How does a protein grip a surface where carboxylates sit right beside greasy side chains? Charged groups are costly to pull out of water unless they find partners, while hydrophobic ones are better off covered. This site on an acyl carrier protein from the Terrabacteria group presented both to a series of nanobody variants.

The target: MVFEKVKEIIAEELGIELDEIKMESDLTDDLGADSLDAIELIMEVESQFDVEIADSEATKIKAVSDIVEYLIAQGK

The starting nanobody: QLQLVESGGGLVQAGGSMRLSCAASRNVDLPGRGWHRQAPGKQRELVAKIVADRESYADSVKGRFTISRDNTKNTVYLQMNSLKVEDTAVYYCAAVVLDDDQRYWGQGTQVTVSS

Co-folded model of the target and the binder:
Amino acid sequence: MVFEKVKEIIAEELGIELDEIKMESDLTDDLGADSLDAIELIMEVESQFDVEIADSEATKIKAVSDIVEYLIAQGK
Amino acid sequence: QLQLVESGGGLVQAGGSMRLSCAASRNVDLPGRGWHRQAPGKQRELVAKIVADRESYADSVKGRFTISRDNTKNTVYLQMNSLKVEDTAVYYCAAVVLDDDQRYWGQGTQVTVSS
Repeated sequence: MVFEKVKEIIAEELGIELDEIKMESDLTDDLGADSLDAIELIMEVESQFDVEIADSEATKIKAVSDIVEYLIAQGK
Repeated sequence: QLQLVESGGGLVQAGGSMRLSCAASRNVDLPGRGWHRQAPGKQRELVAKIVADRESYADSVKGRFTISRDNTKNTVYLQMNSLKVEDTAVYYCAAVVLDDDQRYWGQGTQVTVSS
């Protein structure tokens, strides 16, 4: 499932526990990501799901659900 | 298979209000409930979404539109206030089902805002 894979990526990249990560979690406000963390997270998502996220789409990513829904829309 | 049914669209004067409803055919745990719209000659755009209690909105509708849900009725609402002619579009509700990694769409409901 896409959500489960995304949780694993976020937990590894931010050094947090899987159970801290919910669909509604804001990457910055709830999970403590800074701008460098967000860039690295997006790059890892691109690598593991074999997608390319355009800068215009990347700027819209604020919450975990934004990543999951983007990947589902891409057929992942 | 999930079915989504919109209701509440129609004709309204600029400055007016309208509430859209989207009922889901079954009780699903759906983080990606939301509303999109498509105006003639434009691409479909996200208008609002709700995940648990977290709401988000397109800049063009912030302060005017409110998304909400009633899980006891499997229904999501879009309250649209201070409507503008630019809000004229077909409005689609959407839901994401995590169990099958699928996005589902309603049939769409026309909202027409007249000056």

Every structure and every effect on binding here was computed, not measured. Residues are numbered sequentially along each chain, without an antibody scheme.

In the starting model, the nanobody's CDR2 loop supplied Lys49, which hydrogen-bonded to target Ser65 and formed salt bridges with Asp66 and Glu69. Its neighbours Val51, Ala52 and Arg54 gathered around target Glu24. From CDR3, Val96 rested on target Glu69, Leu98 covered target Phe3 and Met23, and Asp101 met the target's N-terminus. Each candidate was made from, and compared with, the best design so far: the incumbent.

The first candidate combined Asp99Glu and Asp100Glu in CDR3. It came out ahead in the prediction and became the incumbent. Both side chains grew longer and kept their charge, but position 99 still only grazed target Met1, and position 100 still had no lasting partner. Binder Arg54 also lost a salt bridge to target Asp26, so the contacts did not explain the gain.

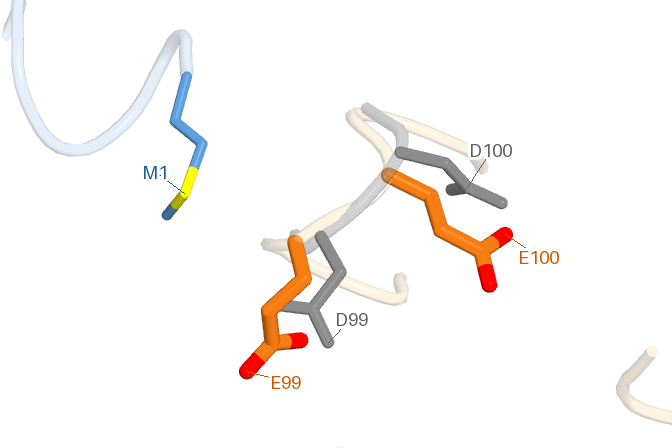
Asp99Glu and Asp100Glu near target Met1, with old side chains gray, new ones orange and target residues blue. Only one of the repeated predictions is pictured each time, with dashes for its possible hydrogen bonds; the discussion ignores those that don't recur across predictions.

Leu98Tyr left the prediction essentially level, and the incumbent stayed. The tyrosine kept leucine's contact with target Met23, traded Phe3 for Val68 and Glu69, and hydrogen-bonded to the latter, while binder Asp101 picked up target Ile72. Gains and losses may have cancelled.

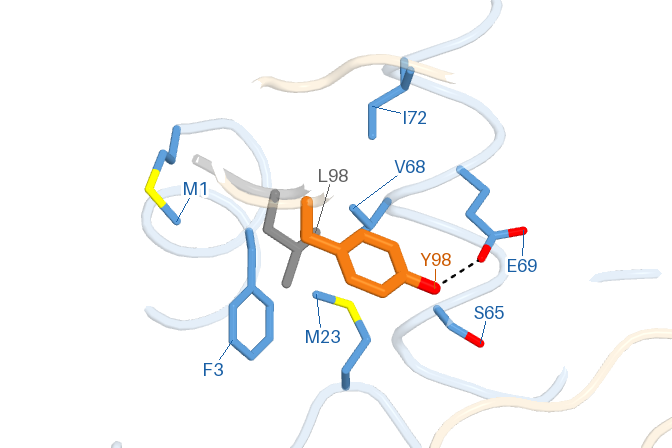
Leu98Tyr among target Phe3, Met23, Val68 and Glu69.

Lys49Leu with Glu99Ser was predicted to destabilize the complex severely, and the nanobody could not be placed reliably. Leucine cannot reproduce lysine's bonds to target Ser65, Asp66 and Glu69. That seemed a likelier cause than the change at peripheral position 99, although neither was tested alone.

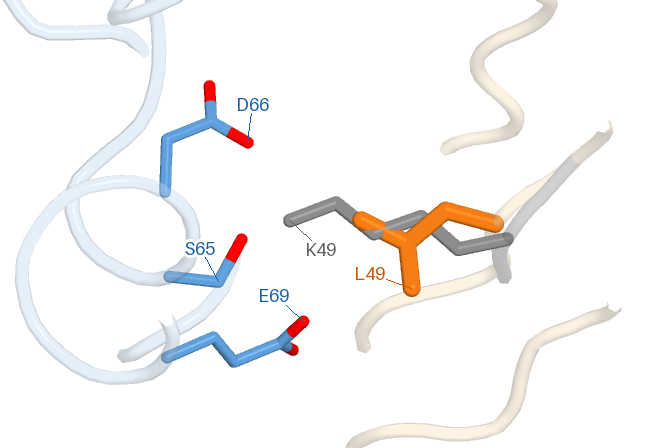
Lys49Leu beside target Ser65, Asp66 and Glu69.

Pairing Leu98Tyr with Asp101Leu put the next candidate far behind in the prediction, with no dependable binding geometry. Asp101 had lain against target Met1 and Val2, hydrogen-bonding to the Val2 backbone, which a leucine side chain cannot do. Since Tyr98 alone had been neutral, suspicion fell on Leu101.

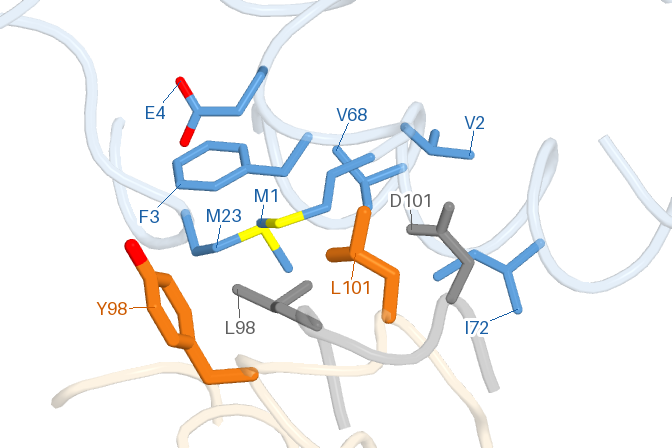
Leu98Tyr and Asp101Leu with target Met1, Val2, Phe3 and Met23.

The candidate carrying Val97Ser and Glu99Asp was expected to be a weaker binder. Neither residue at 97 held a steady contact, and shortening 99 removed only a faint touch on target Met1. Valine may have supported the shape of CDR3, but the contacts offered little explanation.

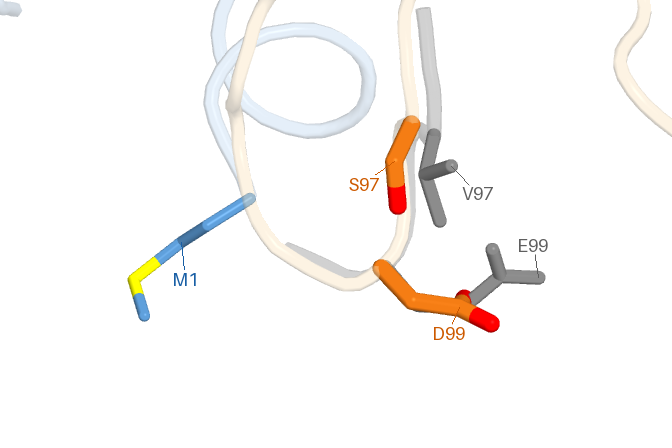
Val97Ser and Glu99Asp, shown with target Met1.

Gln102Arg made no appreciable difference to the prediction and was not kept. Both side chains merely brushed target Ile72, so the added positive charge apparently found no use.

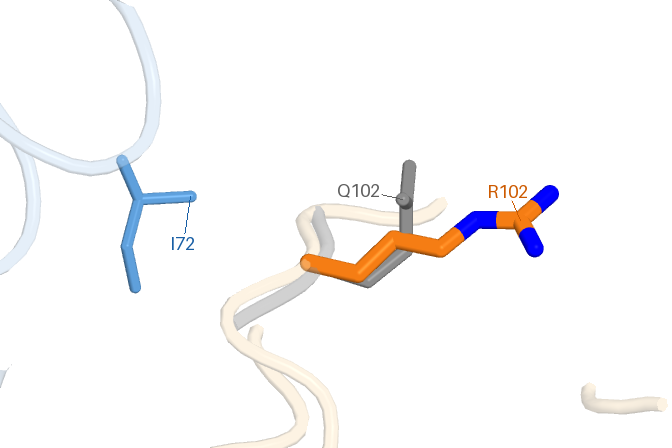
Gln102Arg next to target Ile72.

Asp101Glu was predicted to destabilize the complex greatly, leaving its arrangement uncertain. The charge was unchanged and the side chain just one methylene longer. This suggested that the hydrogen bond to the backbone of target Val2 depended on aspartate's exact reach.

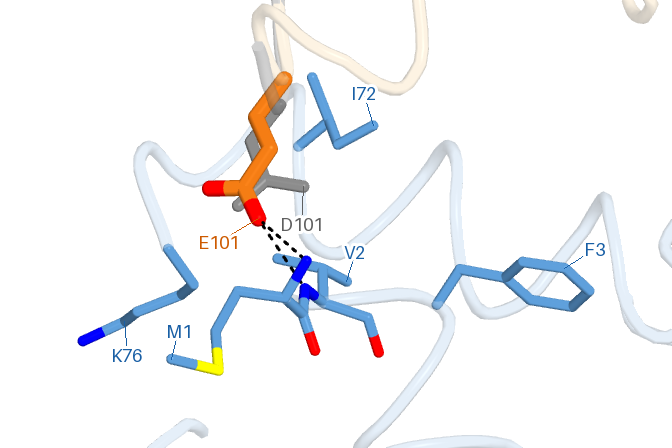
Asp101Glu at target Met1, Val2 and Phe3.

Asp101Phe came out far behind in the prediction, and no convincing docked structure emerged. An aromatic ring might seem suited to target Met1 and Val2, but it is bulky and cannot replace the hydrogen bond. The position appeared to need both small size and polarity.

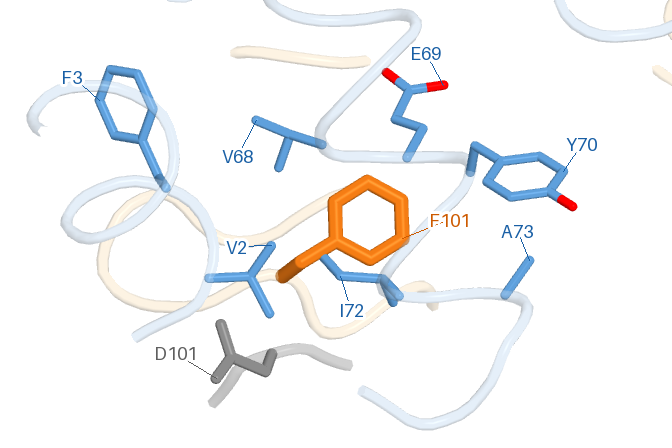
Asp101Phe with target Val2, Phe3 and Ile72.

In CDR1, Pro31Trp was expected to give a weaker binder. Proline had scarcely reached target Met23 and Glu69, whereas tryptophan lay across Met23, Glu24 and Ser65, and the backbone of binder Gly32 gained a hydrogen bond to target Glu69. However, binder Val51 lost its hold on target Met23 and Glu24, and binder Lys49 its bond to target Ser65. The large ring seemed to win its contacts by displacing useful ones.

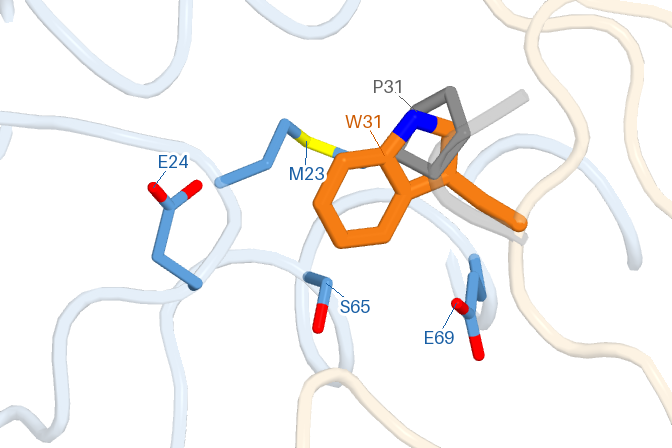
Pro31Trp facing target Met23, Glu24, Ser65 and Glu69.

Arg103Thr, in CDR3, was predicted to stabilize the complex and was carried forward. It exchanged a salt bridge to target Glu69 for a glancing touch on Ile72, so contacts alone did not account for the result. Perhaps a second, flexible cation added little where binder Lys49 already paired with that glutamate.

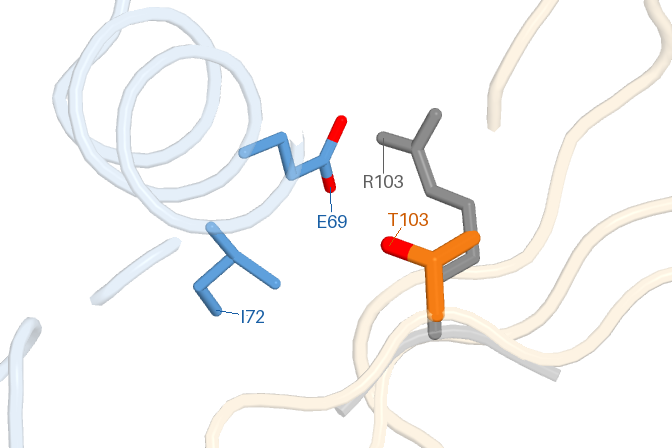
Arg103Thr near target Glu69 and Ile72.

Ala52Lys plus Thr103Val fell behind the new incumbent in the prediction. Lysine kept alanine's contact with target Glu24 and added a salt bridge, while valine settled more fully on target Ile72. Both looked like gains, leaving the setback unexplained, though exposed salt bridges often barely repay the cost of shedding water.

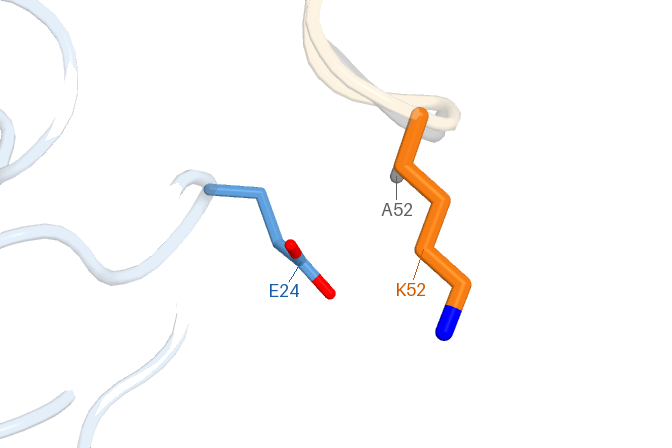
Ala52Lys alongside target Glu24.

With Lys49Arg and Asp101Val, the nanobody was expected to be a much weaker binder, and its placement became unreliable. Arginine kept the charge that had served target Asp66 and Glu69 but changed its shape, and valine removed the carboxylate that had bonded to target Val2. Earlier results made Val101 a plausible cause, so arginine could not be judged.

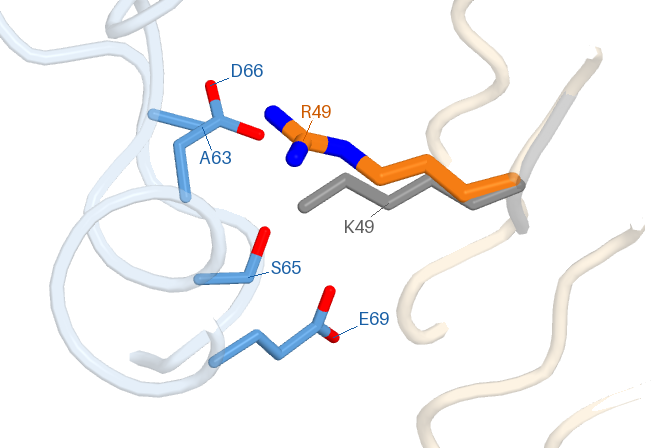
Lys49Arg with target Ser65, Asp66 and Glu69.

Together, Val51His and Arg54Thr were predicted to destabilize the complex sharply. Histidine retained valine's packing on target Met23, Glu24 and Ser65 and added a hydrogen bond to Glu69. Threonine still touched target Glu24 but lacked arginine's hydrogen bond to that residue's backbone and its salt bridge, by now with target Asp30. Binder Ala52 also slipped off Glu24. These losses may have outweighed the new bond.

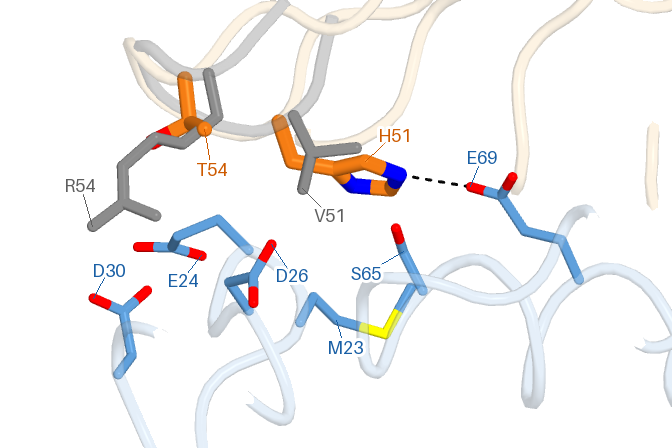
Val51His and Arg54Thr among target Met23, Glu24, Asp30 and Glu69.

Arg54Asn alone landed far behind in the prediction, without a trustworthy model of the complex. Asparagine is neutral and was probably too short to span target Glu24 and Asp30 as arginine had.

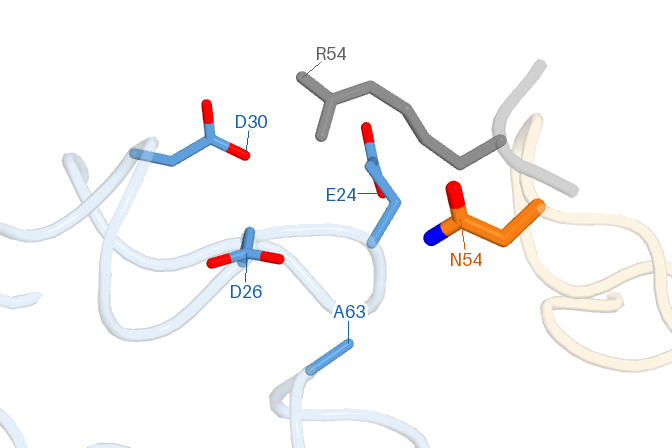
Arg54Asn near target Glu24, Asp26 and Asp30.

Arg54Tyr with Leu98Tyr was expected to make a stronger binder, and both replacements entered the incumbent. Tyr54 gave up arginine's polar bonds but lay against target Glu24, Ala63 and Asp66, hydrogen-bonding to Asp66. Tyr98 again contacted target Met23 and Val68 and bonded to Glu69. Binder Lys49 gained packing on target Glu69, while binder Val51 left target Glu24.

Tyrosine can cover surface while offering a hydroxyl to a carboxylate, a plausible match for this mixed site. The earlier neutral result for Tyr98 pointed toward Tyr54 or the pairing, and positive charge at 54 was evidently dispensable.

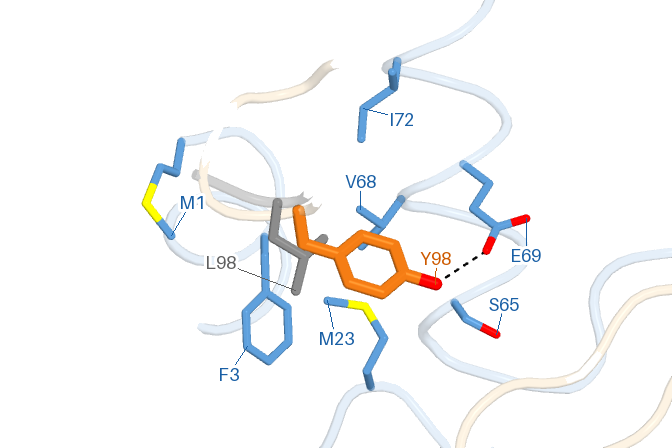
Leu98Tyr with target Phe3, Met23, Val68 and Glu69.

Val96Arg was predicted to destabilize the complex heavily. Valine had rested on target Glu69, but arginine did not pair with that acid. The nanobody instead docked differently, with Arg96 bridging to target Glu57 and close to the like charge of target Lys60. The original interface probably lacked room for it.

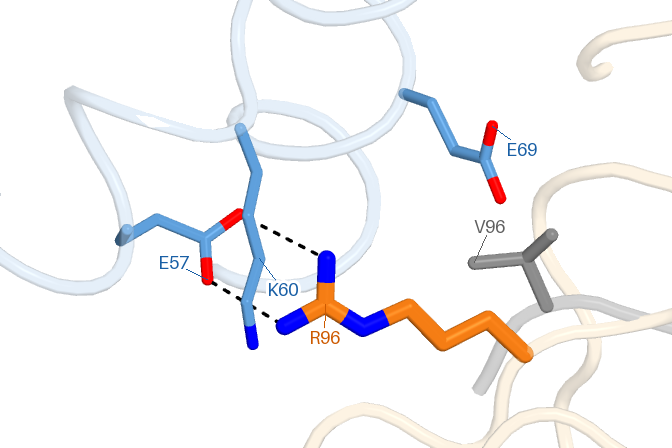
Val96Arg and target Glu57, Lys60 and Glu69.

Tyr54Phe with Glu99Asp came out far behind in the prediction, with no well-defined binding mode. Phenylalanine lacks the hydroxyl that had bonded to target Asp66, a tempting explanation. Yet Asp99, despite that position's marginal contact with target Met1, had appeared in another losing candidate, so the blame could not be divided.

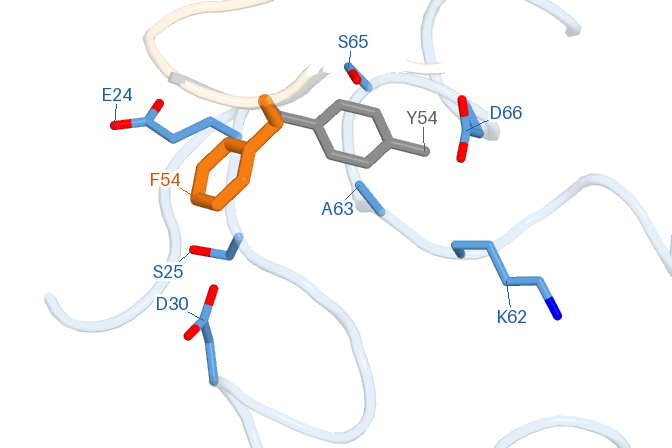
Tyr54Phe beside target Glu24, Ala63 and Asp66.

The best design overall carried Arg54Tyr, Leu98Tyr, Asp99Glu, Asp100Glu and Arg103Thr. Its interface was modelled with confidence, and it was expected to be a much stronger binder than the start.

Its sequence: QLQLVESGGGLVQAGGSMRLSCAASRNVDLPGRGWHRQAPGKQRELVAKIVADYESYADSVKGRFTISRDNTKNTVYLQMNSLKVEDTAVYYCAAVVYEEDQTYWGQGTQVTVSS

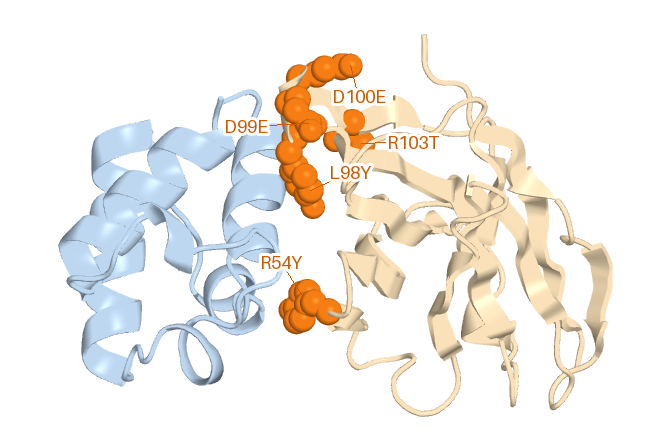
The final complex, with the target pale blue, the binder pale orange and side chains that differ from the start as orange spheres.

The predictions favored a binder that met target Asp66 and Glu69 with a lysine at 49 and tyrosines at 54 and 98, although leucine had served about as well at 98. They also favored aspartate at binder position 101, bonded to the backbone of target Val2. Compact side chains at binder positions 51, 52 and 96 completed the packing around target Met23, Glu24, Ser65 and Glu69. At the binder's rim, Thr103 and the glutamate pair at 99 and 100 were preferred for less obvious reasons.

The changes to avoid, by these predictions, were replacing Asp101, even with glutamate, putting a short polar residue at 54, and adding bulk at 31 or 96. Lys49 and the Tyr54 hydroxyl looked worth preserving, though both were altered only in paired replacements. Acidic as this target is, extra positive charge brought no predicted benefit: it seemed to want side chains of fitting size with well-placed hydrogen bonds.